Mutating an antibody Fv against a Corynebacterium mastitidis pentapeptide repeat protein

Target, a pentapeptide repeat-containing protein from Corynebacterium mastitidis: MPLNFCGKNVSILESYSGEDFSHQNLDMLSAYGLTIENVSFKGSSLRHAGFTLSTLINVDFTDADLRDAWLDDTELDGCIFTNADLRGAKLEMSNITPEQLRSARTDETTRLHC

Starting Fv, numbered sequentially along each chain: VH: QVQLQESGPGLVKPSETLSLTCTVSGGSVIGDYSYWGWIRQPPGKGLEWIGSIYYTGITFYNPSLKSRVTISVDTSKNQFSLKMNSMTAADTAVYYCARGDRRSLPEKARRARGPFLYWGQGTLVTVSS VL: QSALTQPPSVSGAPGQRVAISCTGSSAYIGPGNYVHWYQQLPRTAPKLLIYGNNQRPSGVPDRFSGSQSGTSASLVITGLQPEDEADYFCQSWGRRINVAVFGTGTKVTVL

Computed backbone of the complex, before any changes:
């Protein structure tokens, strides 16, 4: 399945490594079941983005807008959520840590457990 | 309790496509955080994972097989299926369908794409002219 | 070549302890990668024996135990019984590559 970046089709890769997607409008990004490592989404808009079943290693979401994003069933080792907006985000069955959550904006709409 | 039953031809000609179906009873193919797998075992040999389909429809395949394998779900028939193109004698094996459910596991095992709790009895597929 | 290697066979007398190793790379065994174990009696489907490195499903006797250290996992059977004579397979999921892999298999013989 190709990734969709603002109406552009991107070839499906088994993984993304080292790419810089900072300060982009990536709302509704479809990135299901991927391995994404050492990638920056710093300052990007990722509202309603789909990461379900993805393995995210050392991904930088600093200042990212992740409202209503799908991060369920994800591995998030070493991911940075400093000042990221996680209101409405789905994080059930993820391995997000308390430290990662504390650094981000959350509220009662942030889904952490089933 | 959930039961799985494989069905399909026991004999396939070389170069043709294998089509197997797993019928699920005592439970639904739909369920949050569930996954369904196909695993095969050549006679006298070990287990080889073919691929898995998750509750979202997302599939993962063994890289050595992925160019010729498709796994799909038919929710109206409570079934999931395997198609494998270009069969050869090396594909002769017992084919198992299996199911996992991560909600029934401890939290740390839930994060691993994980174990297969329920298995069908297996069906032998022989590739021969 | 299999990514998870097990000894082809181990044996023990009734009442004895046997251990089965499962060795791989950090892609398959290590932090974030859990090992599961299956027992396969002759002419039957595999049955889940241990999951998540060291957890037993309901109905599995406590003489079966699992552990993981470094890039290795181990299944230990204490108080070996005649009915434990079977093939045993480890299995893991390589989370970075989204691949499940089974070990090479170990035949346990009860003497």
């Amino acid at each position: 399945m190709p990734l969709n970046f603002c109406g552009k089709n991107v070839s499906i890769l088994e993984s993304y490594s080292g790419e810089d997607f900072s300060h982009q409008n990536l709302d509704m990004l479809s990135a299901y079941g991927l391995t994404i490592e050492n990638v920056s989404f710093k300052g990007s808009s990722l509202r309603h983005a789909g990461f379900t079943l993805s393995t995210l290693i050392n991904v930088d979401f600093t200042d990212a807008d992740l409202r209503d994003a799908w991060l369920d069933d994800t591995e998030l080792d070493g991911c940075i959520f400093t000042n990221a907006d996680l209101r409405g985000a789905k994080l059930e069955m993820s391995n997000i840590t308390p430290e990662q959550l504390r650094s981000a904006r959350t509220d009662e709409t942030t889904r952490l457990h089933c | 309790q959930v039961q799985l039953q494989e069905s399909g031809p026991g004999l396939v000609k070389p170069s043709e496509t294998l089509s197997l179906t797993c019928t699920v009873s005592g439970g639904s193919v739909i369920g949050d955080y569930s996954y369904w797998g196909w695993i095969r075992q050549p006679p006298g040999k070990g287990l080889e994972w073919i691929g898995s389909i998750y509750y979202t429809g997302i599939t993962f395949y063994n890289p050595s097989l992925k160019s010729r394998v498709t796994i799909s779900v038919d929710t109206s028939k409570n079934q999931f299926s395997l198609k494998m193109n270009s069969m050869t004698a090396a594909d002769t094996a017992v084919y198992y369908c299996a199911r996992g459910d991560r909600r029934s596991l401890p939290e740390k095992a839930r994060r691993a794409r994980g174990p297969f709790l329920y298995w069908g009895q297996g069906t032998l597929v022989t590739v021969s002219s | 070549q299999s990514a998870l290697t097990q000894p082809p066979s181990v044996s023990g007398a009734p009442g004895q302890r046997v251990a089965i190793s499962c060795t791989g790379s950090s892609a398959y065994i290590g932090p974030g990668n859990y090992v599961h174990w299956y027992q396969q009696l002759p002419r039957t489907a595999p049955k889940l024996l241990i999951y998540g490195n060291n957890q037993r499903p309901s109905g599995v006797p406590d003489r079966f135990s699992g552990s993981q250290s470094g890039t290795s996992a181990s299944l230990v059977i204490t108080g070996l019984q005649p009915e434990d004579e079977a093939d045993y397979f480890c299995q893991s999921w390589g989370r970075r590559i989204n691949v499940a892999v089974f070990g090479t298999g170990t035949k346990v013989t009860v003497l």

All structures and binding effects here were computed predictions, not measurements.

1. VL I97G, in CDR-L3, was predicted to be severely damaging, so the starting Fv remained the working design. Ile97 had only grazed target Thr35, yet with glycine the complex could not be modelled confidently. So light a contact hardly explained the loss. Glycine may have loosened the loop carrying VL Arg95 and Arg96, which paired with acidic target residues.

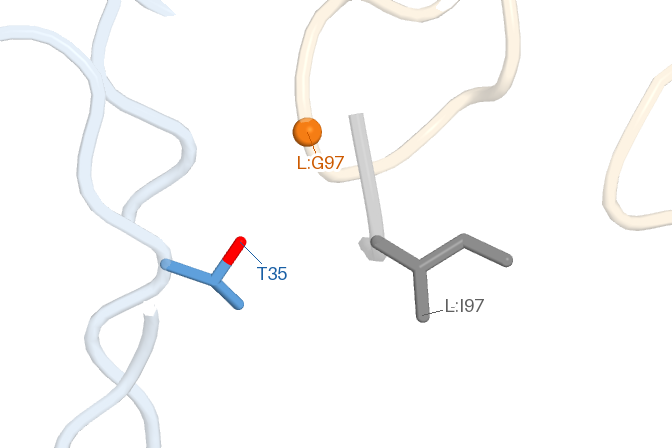
VL I97G near target Thr35, with the old side chain in gray, the new one in orange and the target in blue. Throughout, dashed lines are the polar contacts of just the one model drawn; the text counts only contacts that most of the models share.

2. VH P115V, in CDR-H3, was expected to enhance affinity and was carried into the working design. Neither proline nor valine made lasting contact with the target, although VL Arg95 gained packing against target Glu75. The benefit was presumably indirect, perhaps because removing proline's backbone constraint let the loops settle differently.

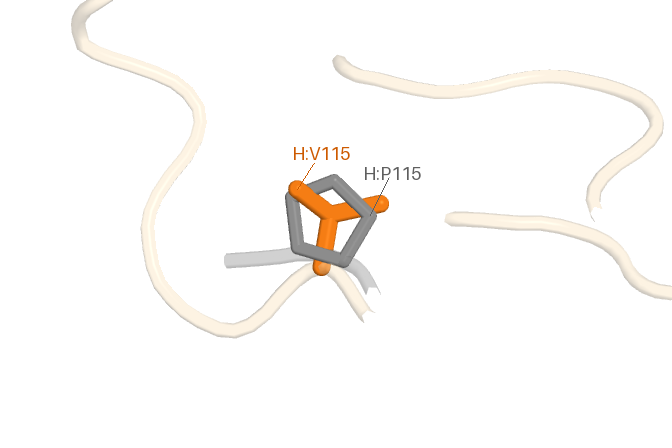
VH P115V, with no target residue near enough to be drawn.

3. VL R95E, in CDR-L3, was predicted to diminish binding sharply and was discarded. Arginine had formed salt bridges with target Glu75 and Asp77. Glutamate kept the backbone hydrogen bond to target Thr55 but put a negative charge beside Glu75, which also lost its salt bridge to VH Arg113. Replacing attraction with repulsion was the likely cause.

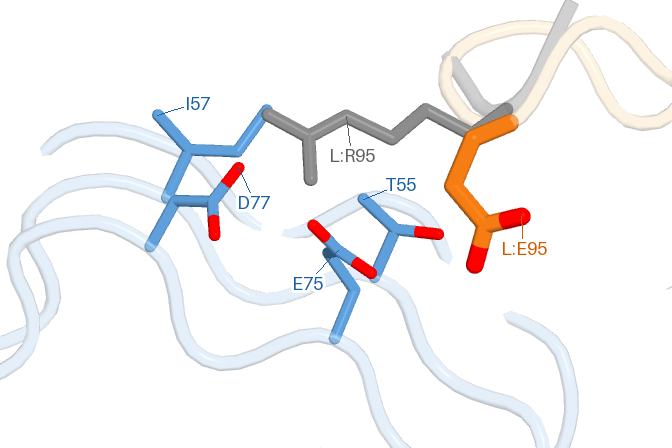
VL R95E with target Thr55, Ile57, Glu75 and Asp77.

4. VH I58Y, in CDR-H2, was expected to reduce affinity, and isoleucine stayed. Ile58 had rested against target Tyr32 and Leu53. Tyrosine still reached Tyr32 but traded Leu53 for Gly33, while VH Phe60 picked up contact with Leu53. The compact, branched side chain apparently fitted this hydrophobic patch better than a larger ring.

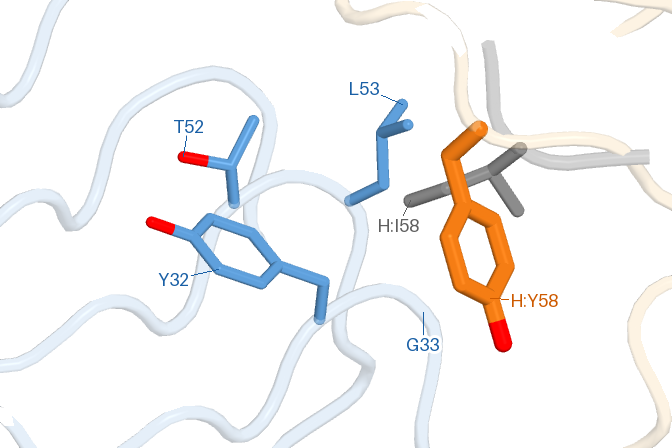
VH I58Y with target Tyr32, Gly33, Thr52 and Leu53.

5. VH R110K, in CDR-H3, was predicted to be tolerated, with no clear gain, so the working design kept arginine. Both side chains lay against target Met93. Each has a long hydrocarbon stem and a positive tip, which suggested that the contact did not depend on arginine's guanidinium group.

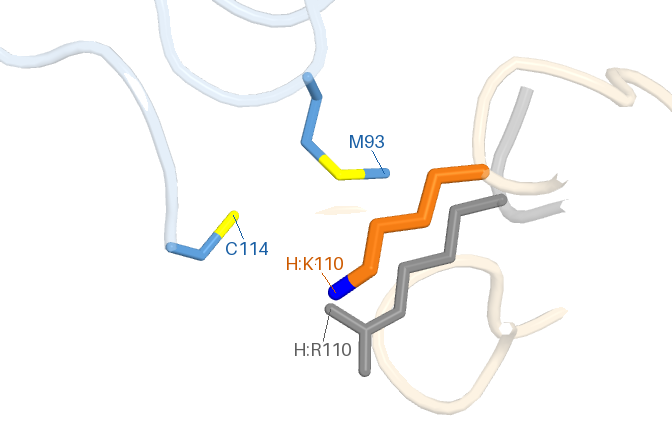
VH R110K with target Met93 and Cys114.

6. VH R102Q, also in CDR-H3, was expected to reduce affinity greatly and was dropped. Arg102 had formed a salt bridge with target Asp73 and leaned on Met93. The glutamine variant gave no reliable binding geometry. Glutamine can donate hydrogen bonds but has no charge, so the ion pair was probably an important anchor.

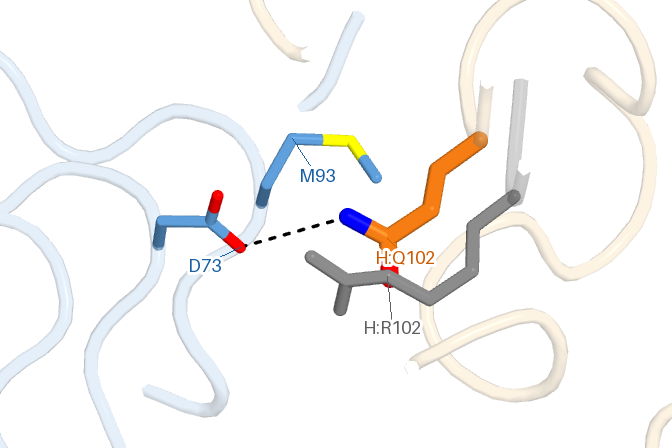
VH R102Q with target Asp73 and Met93.

7. VH R102L was predicted to be damaging and was not kept. Leucine gave up the salt bridge to target Asp73 and only brushed Met93. Nearby contacts shifted: VH Tyr33 gained a hydrogen bond to target Asp72, while VH Arg111 lost a salt bridge to Glu75. Both neutral replacements pointed to a need for positive charge, though the contacts did not clearly explain why leucine cost less than glutamine.

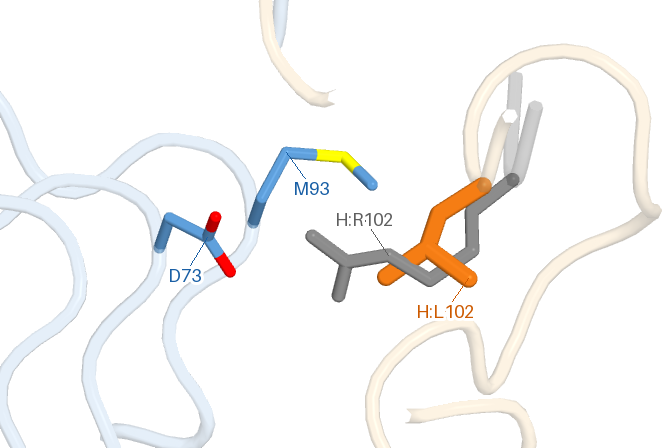
VH R102L with target Asp73 and Met93.

8. VL N98K, in CDR-L3, was predicted to boost binding and joined VH P115V in the working design. Asparagine had made only glancing contact with target Gly33 and Thr35. Lysine hydrogen-bonded to the backbone of target Leu53 and to Thr55. VH Arg113 also gained packing on target Asp73, while VL Arg96 lost it on Ile57. Lysine's longer reach probably brought a donor to oxygens that asparagine had missed.

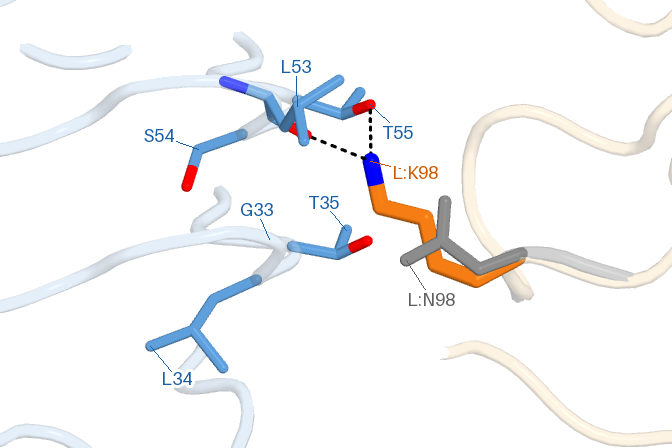
VL N98K with target Gly33, Thr35, Leu53 and Thr55 among the surrounding residues.

9. For the candidate VH Y54M, in CDR-H2, binding was predicted to diminish steeply, and tyrosine was retained. Tyr54 had sat against target Leu53, and no dependable complex emerged with methionine. Although hydrophobic, a flexible methionine may have been a poor substitute for a flat, rigid ring that could both cover Leu53 and brace the loop.

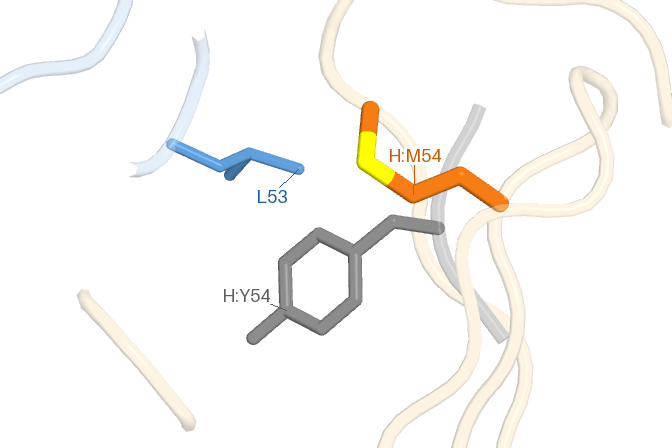
VH Y54M laid onto the working design's pose, with target Leu53.

10. VL R95M was expected to reduce affinity and was set aside. Methionine preserved the backbone hydrogen bond to target Thr55 and the packing against Thr55 and Glu75, but not the salt bridges to Glu75 and Asp77. VH Arg113 also lost its hydrogen bond to the target Asp73 backbone. The milder penalty than with glutamate suggested that removing the charge cost less than reversing it.

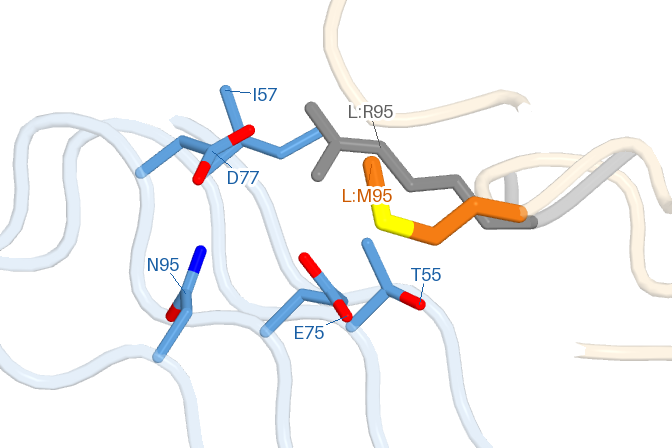
VL R95M with target Thr55, Ile57, Glu75, Asp77 and Asn95.

11. VH Y33V, in CDR-H1, was predicted to be highly damaging, leaving the working design unchanged. Tyrosine had spanned target Asp73, Met93 and Cys114, whereas valine reached only Met93. VH Tyr55 and Arg113 lost their hydrogen bonds to Asp73 as well. The large ring therefore seemed to support its neighbours besides covering target surface.

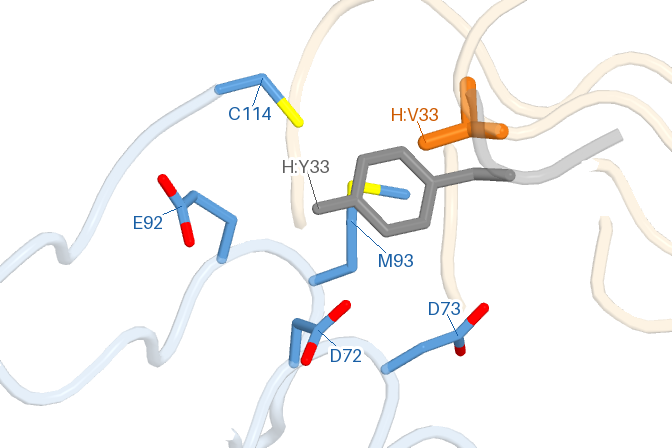
VH Y33V with target Asp72, Asp73, Glu92, Met93 and Cys114.

12. VL R95Y was predicted to diminish binding, so arginine stayed. Tyrosine kept the backbone hydrogen bond to target Thr55, packed against Thr55 and Glu75, and added a hydrogen bond to Asp77. That neutral interaction apparently could not make up for the lost salt bridges. Together with glutamate and methionine, it argued for positive charge here.

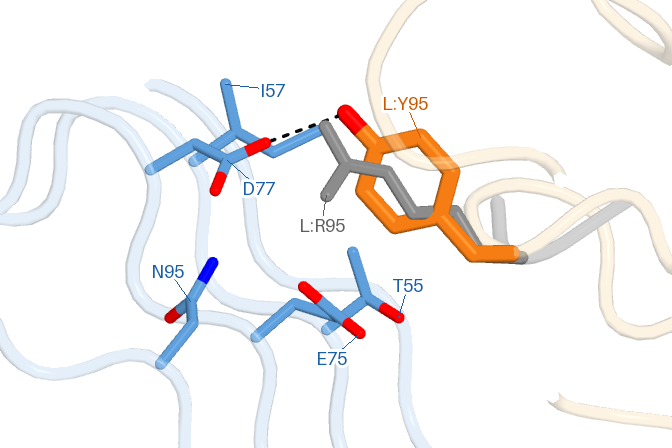
VL R95Y with target Thr55, Ile57, Glu75, Asp77 and Asn95.

13. The mutation VH F60I, in CDR-H2, was expected to reduce affinity and was not adopted. Phenylalanine had lain over target Gly33, while isoleucine held no consistent contact. New contacts from VH Arg103 to the target Cys114 backbone and from VL Arg96 to Ile57 did not compensate. Glycine leaves its backbone exposed, and a flat ring probably covered it better than a shorter, branched side chain.

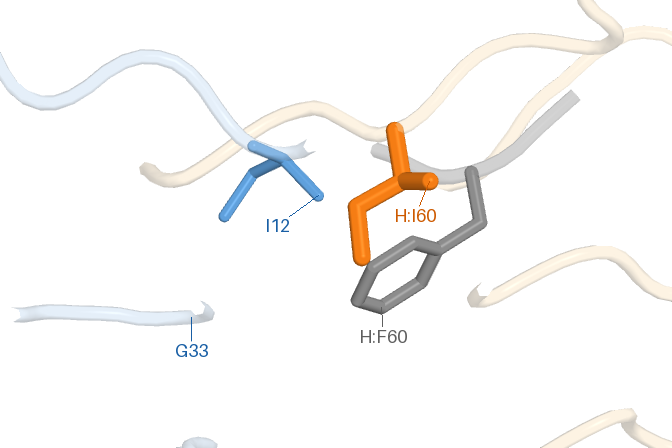
VH F60I with target Ile12 and Gly33.

14. VH R111P, in CDR-H3, was predicted to be damaging and was rejected. Arg111 had only skimmed target Glu75 and Asn95, and proline made no stable contact. Further away, VH Arg113 lost its packing and backbone hydrogen bond with target Asp73, and VH Tyr55 switched its hydrogen bond from Asp73 to Asp72. Proline may have bent the loop enough to disturb this network.

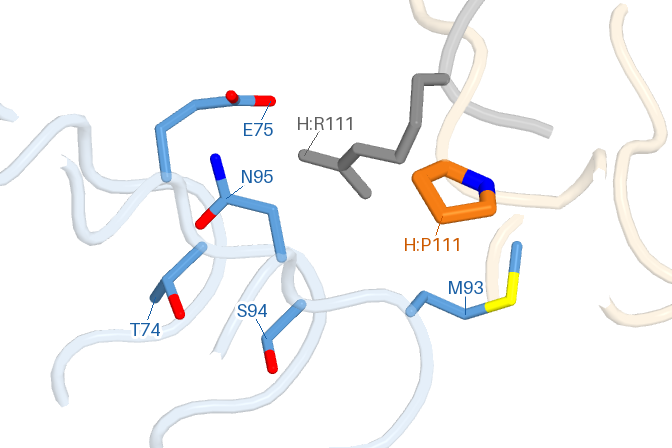
VH R111P with target Thr74, Glu75, Met93, Ser94 and Asn95.

The best design overall was VH P115V + VL N98K, which had a confidently modelled interface and was expected to enhance affinity greatly over the starting Fv.

Final sequence: VH: QVQLQESGPGLVKPSETLSLTCTVSGGSVIGDYSYWGWIRQPPGKGLEWIGSIYYTGITFYNPSLKSRVTISVDTSKNQFSLKMNSMTAADTAVYYCARGDRRSLPEKARRARGVFLYWGQGTLVTVSS VL: QSALTQPPSVSGAPGQRVAISCTGSSAYIGPGNYVHWYQQLPRTAPKLLIYGNNQRPSGVPDRFSGSQSGTSASLVITGLQPEDEADYFCQSWGRRIKVAVFGTGTKVTVL

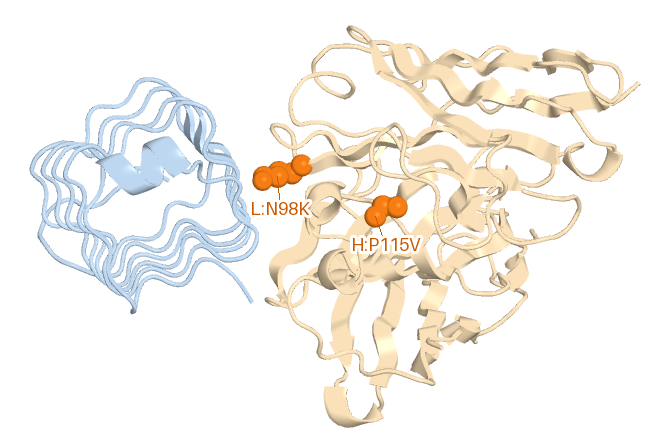
The whole final complex, with the target in pale blue, the Fv in pale orange and the side chains that differ from the start as orange spheres.

For this target, the predictions favored positive side chains facing the acidic residues: VH Arg102 at target Asp73, and VL Arg95 at Glu75 and Asp77. VH Arg113 (with Asp73 and Glu75) and VL Arg96 (with Glu37) fitted the same pattern but were never mutated. A long donor, VL Lys98, suited target Thr55 and the Leu53 backbone.

They also favored aromatic rings at VH Tyr33 (over target Asp73, Met93 and Cys114), VH Tyr54 (on Leu53) and VH Phe60 (on Gly33), with the more compact VH Ile58 between target Tyr32 and Leu53. VH position 110 accepted arginine or lysine, and valine was preferred to proline at VH 115.

The changes to avoid, by these predictions, were neutralizing VH Arg102 or VL Arg95, reversing the charge of the latter, swapping those aromatics for smaller aliphatic residues, and putting a bulky ring at VH 58. Glycine at VL 97 and proline at VH 111 were also disfavored, so a loop residue with little target contact was not necessarily free to change.